# Mutational analysis of a nanobody designed against an N4 Gp49/Sf6 Gp66 family protein

Target, an N4 Gp49/Sf6 Gp66 family protein or one domain of it: MKLPAEFKPNTEIQEMMEELGCTGKRVKPQDIVDRIEEIDFQTVTLAGNKFMYCGIKMKGGFVVVGKPATCIDPENWRDQIGRQVSFNNTFEEIYKLEAYRKMSA

Starting binder, a 117-residue nanobody (VHH): QVQLQESGGGLVQPGGSLRLSCAASGSLSGFFEVGWYRQAPGKQRELVAAIVLRGRPDYADSVKGRFTISRDNAKNTVYLQMNSLKPEDTAVYYCTANRILSMDQYWGQGTQVTVSS

Residues are numbered sequentially along each chain, without an antibody numbering scheme. All structures and binding effects described here were computed, and none was measured.

The site spanned a target helix bearing Q80, R83, Q84, F87, N88 and F91, a strand running from E37 to F41, and nearby V33 and I36. In the starting complex, binder F32 (CDR1) lay against target F41, R83, Q84 and F87. Binder E33 and D58 formed salt bridges with R83, while E33 and framework Y37 hydrogen-bonded to Q80. CDR2 ran along the strand, and CDR3 residues I100, L101 and M103 rested mainly on the helix.

Each variant was made from, and compared with, the best design so far, termed the reference.

## 1. V52M and R54H

Predicted binding worsened with V52M and R54H. In the reference, binder V52 rested on target F41, while R54 hydrogen-bonded to the I36 backbone and paired main chain to main chain with I39. The variant could not be placed reliably. Either the longer methionine or the shorter histidine may have disturbed the fit of CDR2 along the strand.

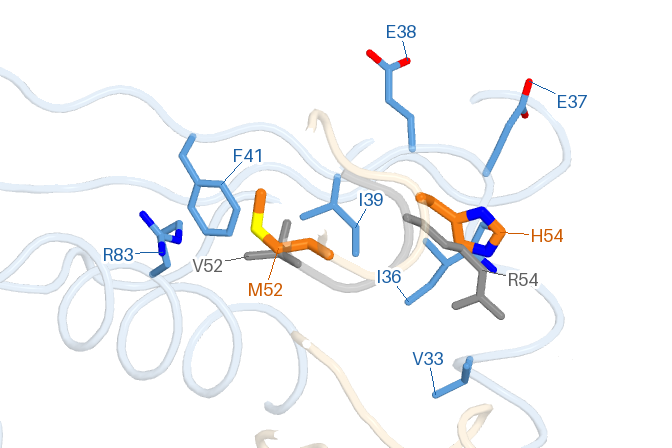
V52M and R54H near target I36, I39 and F41, with old side chains gray, new ones orange and target residues blue. In every panel, a dashed line is a polar contact in that particular model; the discussion ignores those that don't recur across predictions.

## 2. I100P and L101V

Carrying I100P and L101V, the binder was predicted to bind less well than the reference. Binder I100 had covered target V33 and F87, and L101 had covered N88 and F91, but the variant's position was uncertain. Proline restricts the backbone and valine shortens the side chain, so either could have pulled CDR3 off this largely nonpolar surface.

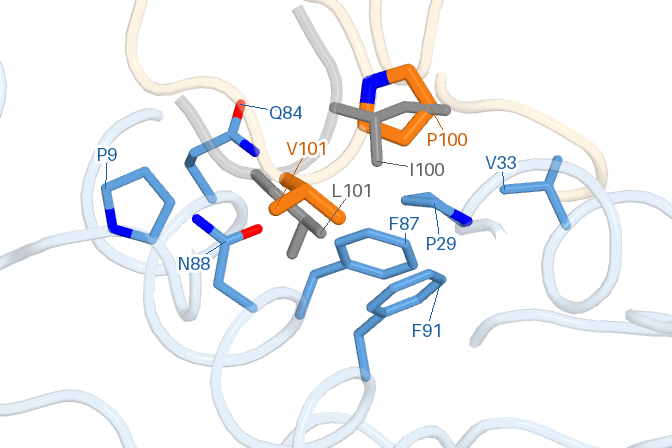
I100P and L101V near target V33, F87, N88 and F91.

## 3. I100L and S102A

I100L with S102A made no appreciable difference to modelled complex formation. Binder L100 kept both contacts with target V33 and F87, as might be expected of an isomer of isoleucine. S102 had only grazed Q84 and N88, and alanine still grazed Q84. Binder L53 lost its contact with I39, but the reference was retained on an essentially even result.

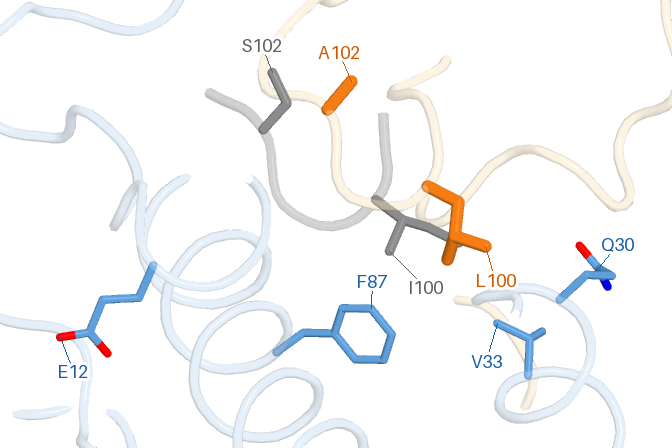
I100L and S102A near target V33 and F87.

## 4. F32Y and R99T

Per the model, binding fell sharply after F32Y and R99T, and no dependable complex emerged. Binder F32 had been enclosed by target F41, R83, Q84 and F87, whereas R99 only brushed Q84. A hydroxyl might be hard to accommodate in that enclosure, although R99 could also have mattered for the shape of CDR3.

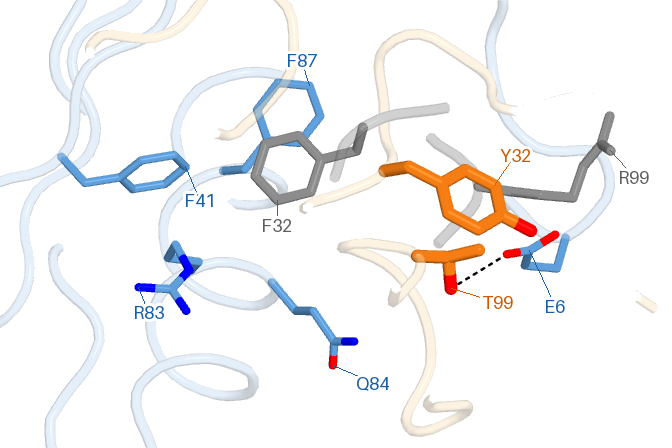
F32Y and R99T near target F41, R83, Q84 and F87.

## 5. L101I and S102D

L101I and S102D, compared with the reference, were predicted to reduce affinity. Binder L101 had lain on target N88 and F91, with S102 at the margin of Q84 and N88. The variant's placement was too uncertain to assign contacts, leaving the effects of altered branching and added negative charge unresolved.

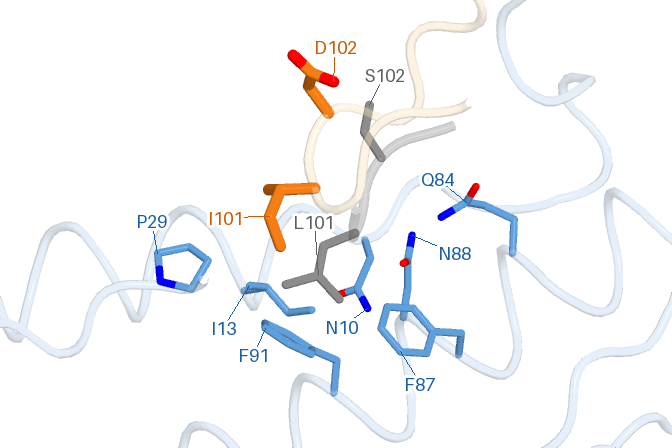
L101I and S102D near target Q84, N88 and F91.

## 6. R54K

Predicted binding held with R54K. Binder K54 preserved the hydrogen bond to the target I36 backbone and the main-chain pairing with I39, and leaned on E38 instead of E37. Binder L53 lost its contact with I39. Either long, basic side chain apparently suited this acidic strand, and the reference kept arginine.

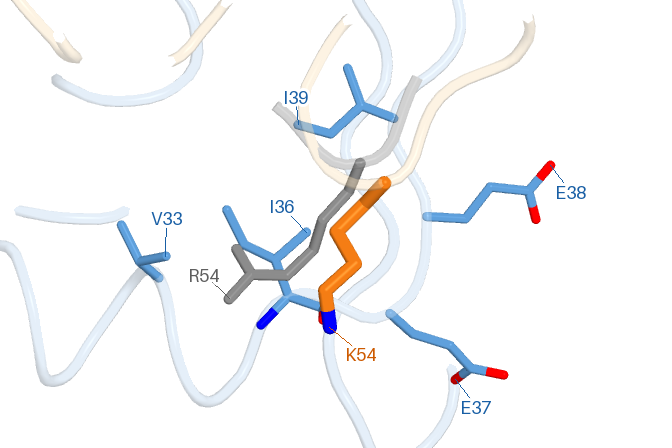
R54K near target I36, E37, E38 and I39.

## 7. G55Y

Carrying G55Y, the binder was expected to bind better than the reference. Binder G55 had scarcely reached target I39, whereas tyrosine lay against D40 and F41. Binder V52 also gained contact with R83, and L53 with F87. The ring probably covered strand surface that glycine had left unused. This variant became the reference.

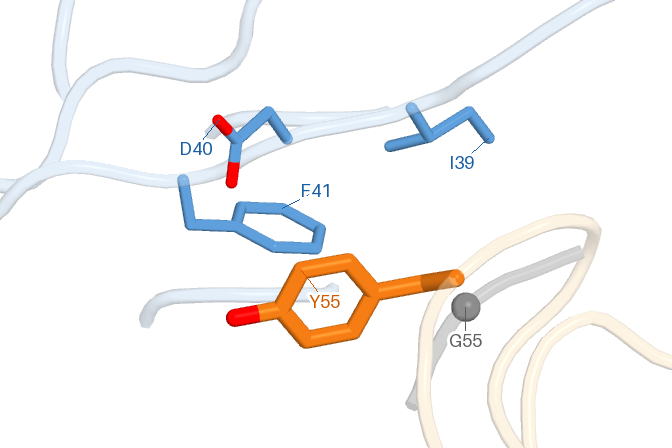
G55Y near target I39, D40 and F41.

## 8. I100Q

The computed consequence of I100Q for complex formation was a loss. Binder Q100 still touched target V33 but no longer F87. Since leucine had kept both contacts, the polar amide seemed a poor match for this hydrophobic pair.

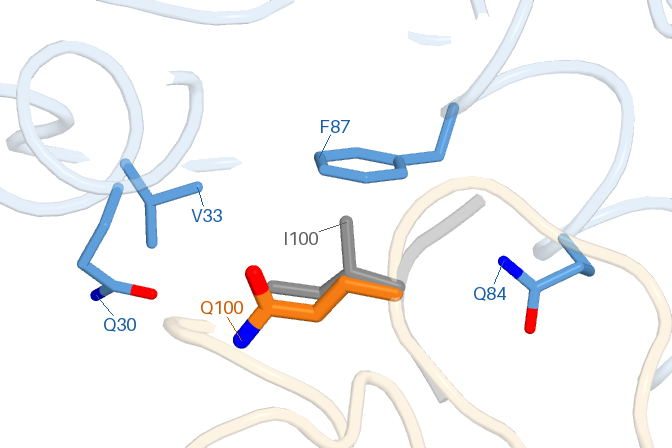
I100Q near target V33 and F87.

## 9. V52T

In the model, V52T moved binding steeply downward. Binder V52 had nestled against target F41 and R83, and the variant could not be positioned with confidence. Threonine has nearly the shape of valine, so the likely cost was placing a hydroxyl where a methyl had been shielded from water.

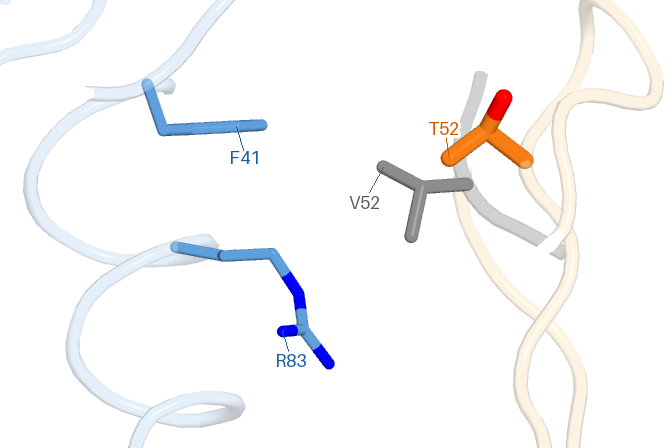
V52T near target F41 and R83, with the variant laid onto the reference pose.

## 10. L53S and R99G

Relative to the reference, L53S and R99G were predicted to reduce affinity greatly, and the binding geometry became uncertain. Binder L53 had bridged target V33, I39 and F87, a hydrophobic patch that serine would fill poorly. R99 made only marginal contact with Q84, but glycine may have loosened CDR3. Both variants that replaced R99 had fared badly, each with a second mutation present.

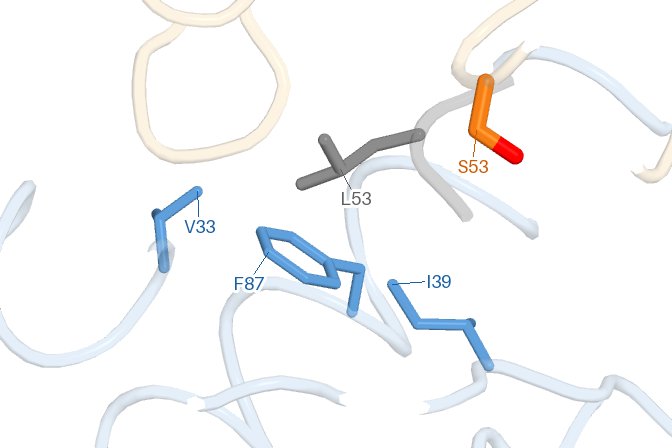
L53S near target V33, I39 and F87, with the variant laid onto the reference pose.

## 11. E33N

Modelled binding weakened with E33N. Binder N33 kept a hydrogen bond to target Q80 but lost the salt bridge to R83. Neighbouring contacts also lapsed, between binder Y37 and Q80, V52 and R83, and L53 and I39. The charge and reach of glutamate appeared to help seat the binder on the helix.

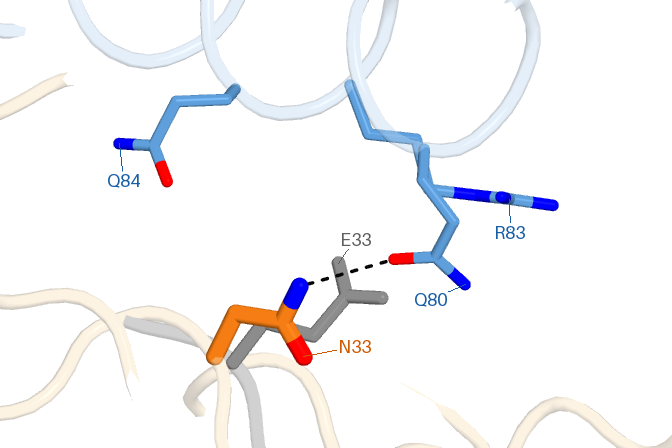
E33N near target Q80, R83 and Q84.

## 12. F32L and L53F

Carrying F32L and L53F, the binder was predicted to outperform the reference. Binder L32 kept target Q84 and F87 but released F41 and R83. F53 retained V33 and I39, left F87, and reached M1 and I36. The pose shifted, and Q80 gained a backbone hydrogen bond from binder Y37, a hydrogen bond with T96 and contact with N98.

The redistribution of hydrophobic bulk may have allowed closer seating, though neither mutation could be credited alone. Both were carried into the new reference.

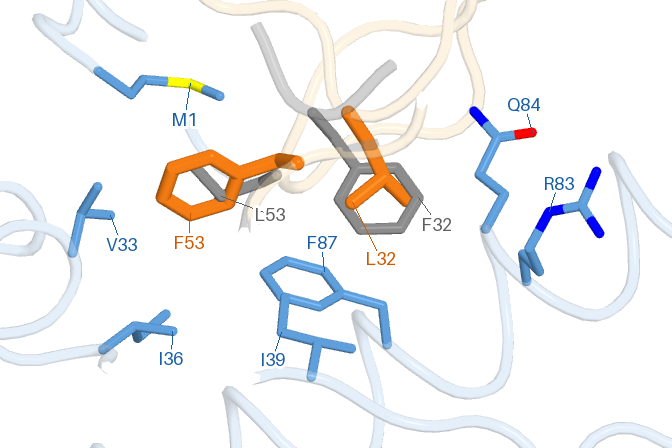
F32L and L53F near target M1, V33, I36, I39, Q84 and F87.

## 13. L101R

L101R brought a predicted loss in complex formation. In the current reference, binder L101 lay among target F7, P9, F87 and F91, and its backbone hydrogen-bonded to N10 and N88. Arginine touched P29 and F91 and formed a salt bridge with E92, but gave up the other contacts. Binder F53 and I100 also lost M1. Neither the salt bridge nor a new bond from binder N98 to Q84 apparently repaid leaving the hydrophobic pocket.

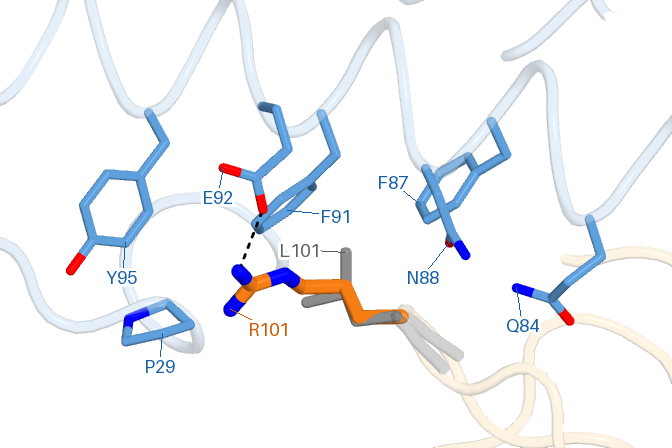
L101R near target P29, F87, F91 and E92.

## 14. L32F and D104N

Per the model, binding moved neither up nor down after L32F and D104N. Binder F32 added target I39 and R83 to its contacts, while F53 exchanged I39 for F87. Position 104 made no stable contact as either residue. Position 32 thus seemed to accept both leucine and phenylalanine, and the reference was unchanged.

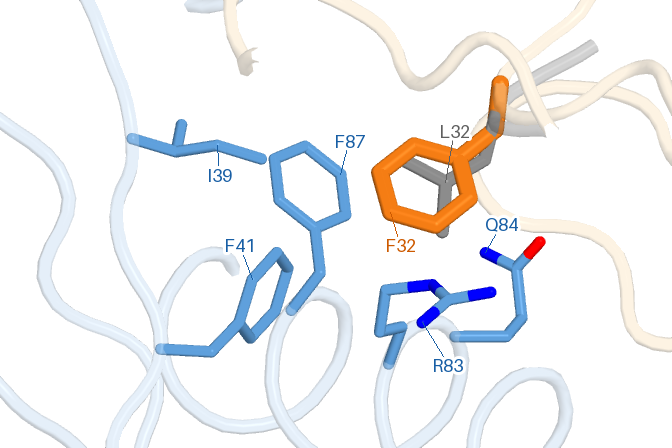
L32F near target I39, R83, Q84 and F87.

## 15. I100R

I100R, compared with the reference, was predicted to reduce affinity severely. Binder I100 had sat against target M1 and F87, and the variant had no well-defined position. As with glutamine, a polar group probably suited this nonpolar surface poorly, here with added charge and length.

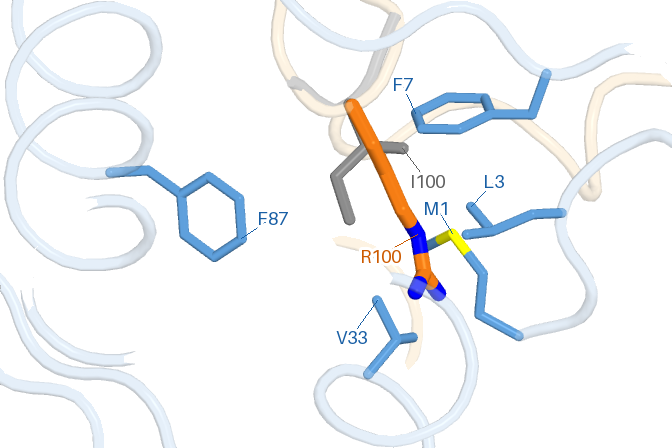
I100R near target M1, F7 and F87, with the variant laid onto the reference pose.

## 16. Q105L

Predicted binding worsened markedly with Q105L. Binder Q105 had only skimmed target Q80 and I81, and leucine skimmed Q80. However, the pose shifted: binder Y37 traded its bond to the Q80 backbone for one to the side chain, T96 lost Q80, F53 lost M1, and N98 gained a bond to Q84. The slight contacts at position 105 did not explain so large an effect.

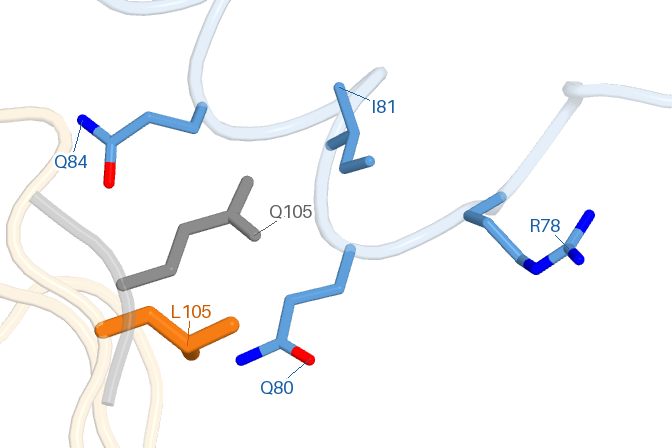
Q105L near target R78, Q80 and I81.

## 17. F31Y and Q105L

Carrying F31Y and Q105L, the binder was expected to bind far worse than the reference. Binder F31 had brushed target M1, whereas Y31 made no lasting contact, and L105 lightly touched M1 and Q80. The pose shifted with the same losses at Y37, F53 and T96 as before. Q105L alone had been enough for a large decline, and F31Y did not rescue it.

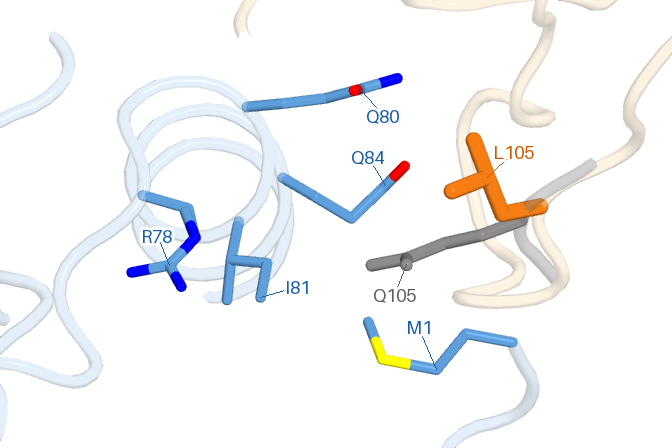
Q105L near target M1, Q80 and I81.

## 18. L101I and Q105S

For L101I with Q105S, the modelled result was a gain in complex formation. Binder I101 left target F87 but kept F7, P9 and F91, along with the backbone bonds to N10 and N88. S105 made no persistent contact, and binder N98 gained a hydrogen bond to Q84.

A small polar residue at 105 may have eased the fit beside the helix, but the mutations were not separated, and that bond had also appeared in weaker variants. The earlier decline with L101I may have reflected S102D or the different reference. This variant became the reference.

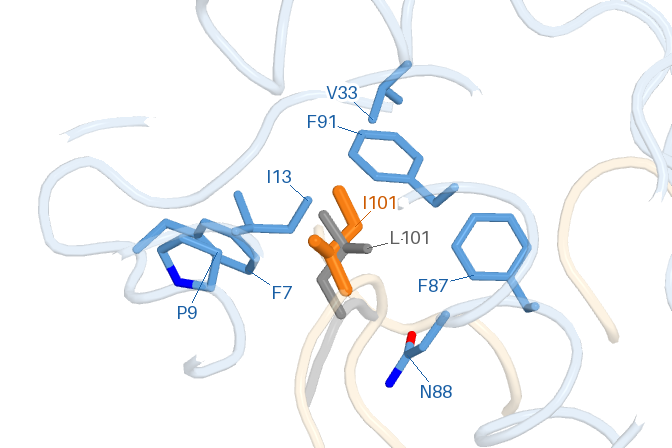
L101I near target F7, P9, N88 and F91.

## 19. V52W

The model placed binding far lower after V52W. Binder W52 touched target F41 and R83 as valine had, and Y55 gained I39. However, binder S29 lost its hydrogen bond to the K2 backbone, and both E33 and Y37 lost close contact with Q80. The bulky indole probably propped the surfaces apart.

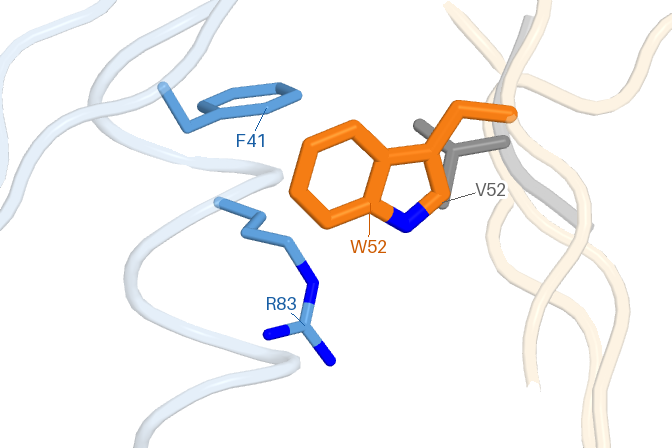
V52W near target F41 and R83.

## Final design and requirements of the target

The best design was variant 18, which carried F32L, L53F, G55Y, L101I and Q105S. Its interface was modelled with confidence, and it was predicted to bind far better than the starting nanobody.

Final sequence: QVQLQESGGGLVQPGGSLRLSCAASGSLSGFLEVGWYRQAPGKQRELVAAIVFRYRPDYADSVKGRFTISRDNAKNTVYLQMNSLKPEDTAVYYCTANRIISMDSYWGQGTQVTVSS

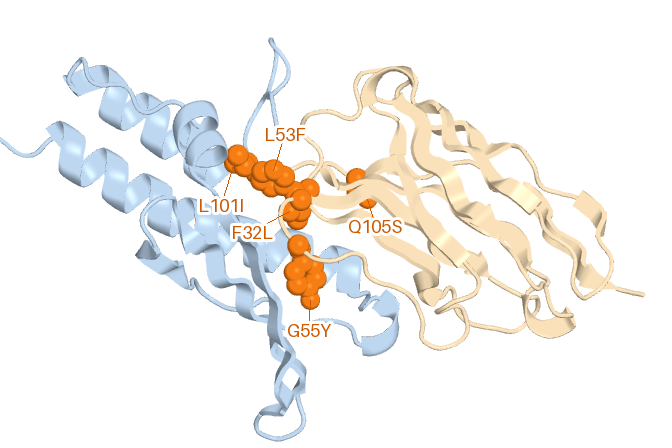
The whole final complex, with the target pale blue, the binder pale orange and side chains that differ from the start as orange spheres.

Along the target strand, the predictions favored a compact, nonpolar valine at binder position 52, a large hydrophobe at 53, arginine or lysine at 54, and tyrosine at 55 over D40 and F41. On the helix, they favored leucine or phenylalanine at 32 against Q84 and F87, and glutamate at 33 opposite R83. Binder Y37, T96, N98 and the CDR3 backbone supplied hydrogen bonds to Q80, Q84 and N88. The nonpolar surface formed by target M1, F7, P9, F87 and F91 was best served by branched aliphatic residues at binder positions 100 and 101.

The predictions argued against polarity or bulk at 52, loss of the acid at 33, polar or charged residues at 100, arginine at 101, and leucine at 105, where glutamine and serine were accommodated. Replacing R99 was also suspect, although it was never tested alone. Overall, they favored well-fitted hydrophobic side chains that left the polar contacts with target Q80 and R83 intact.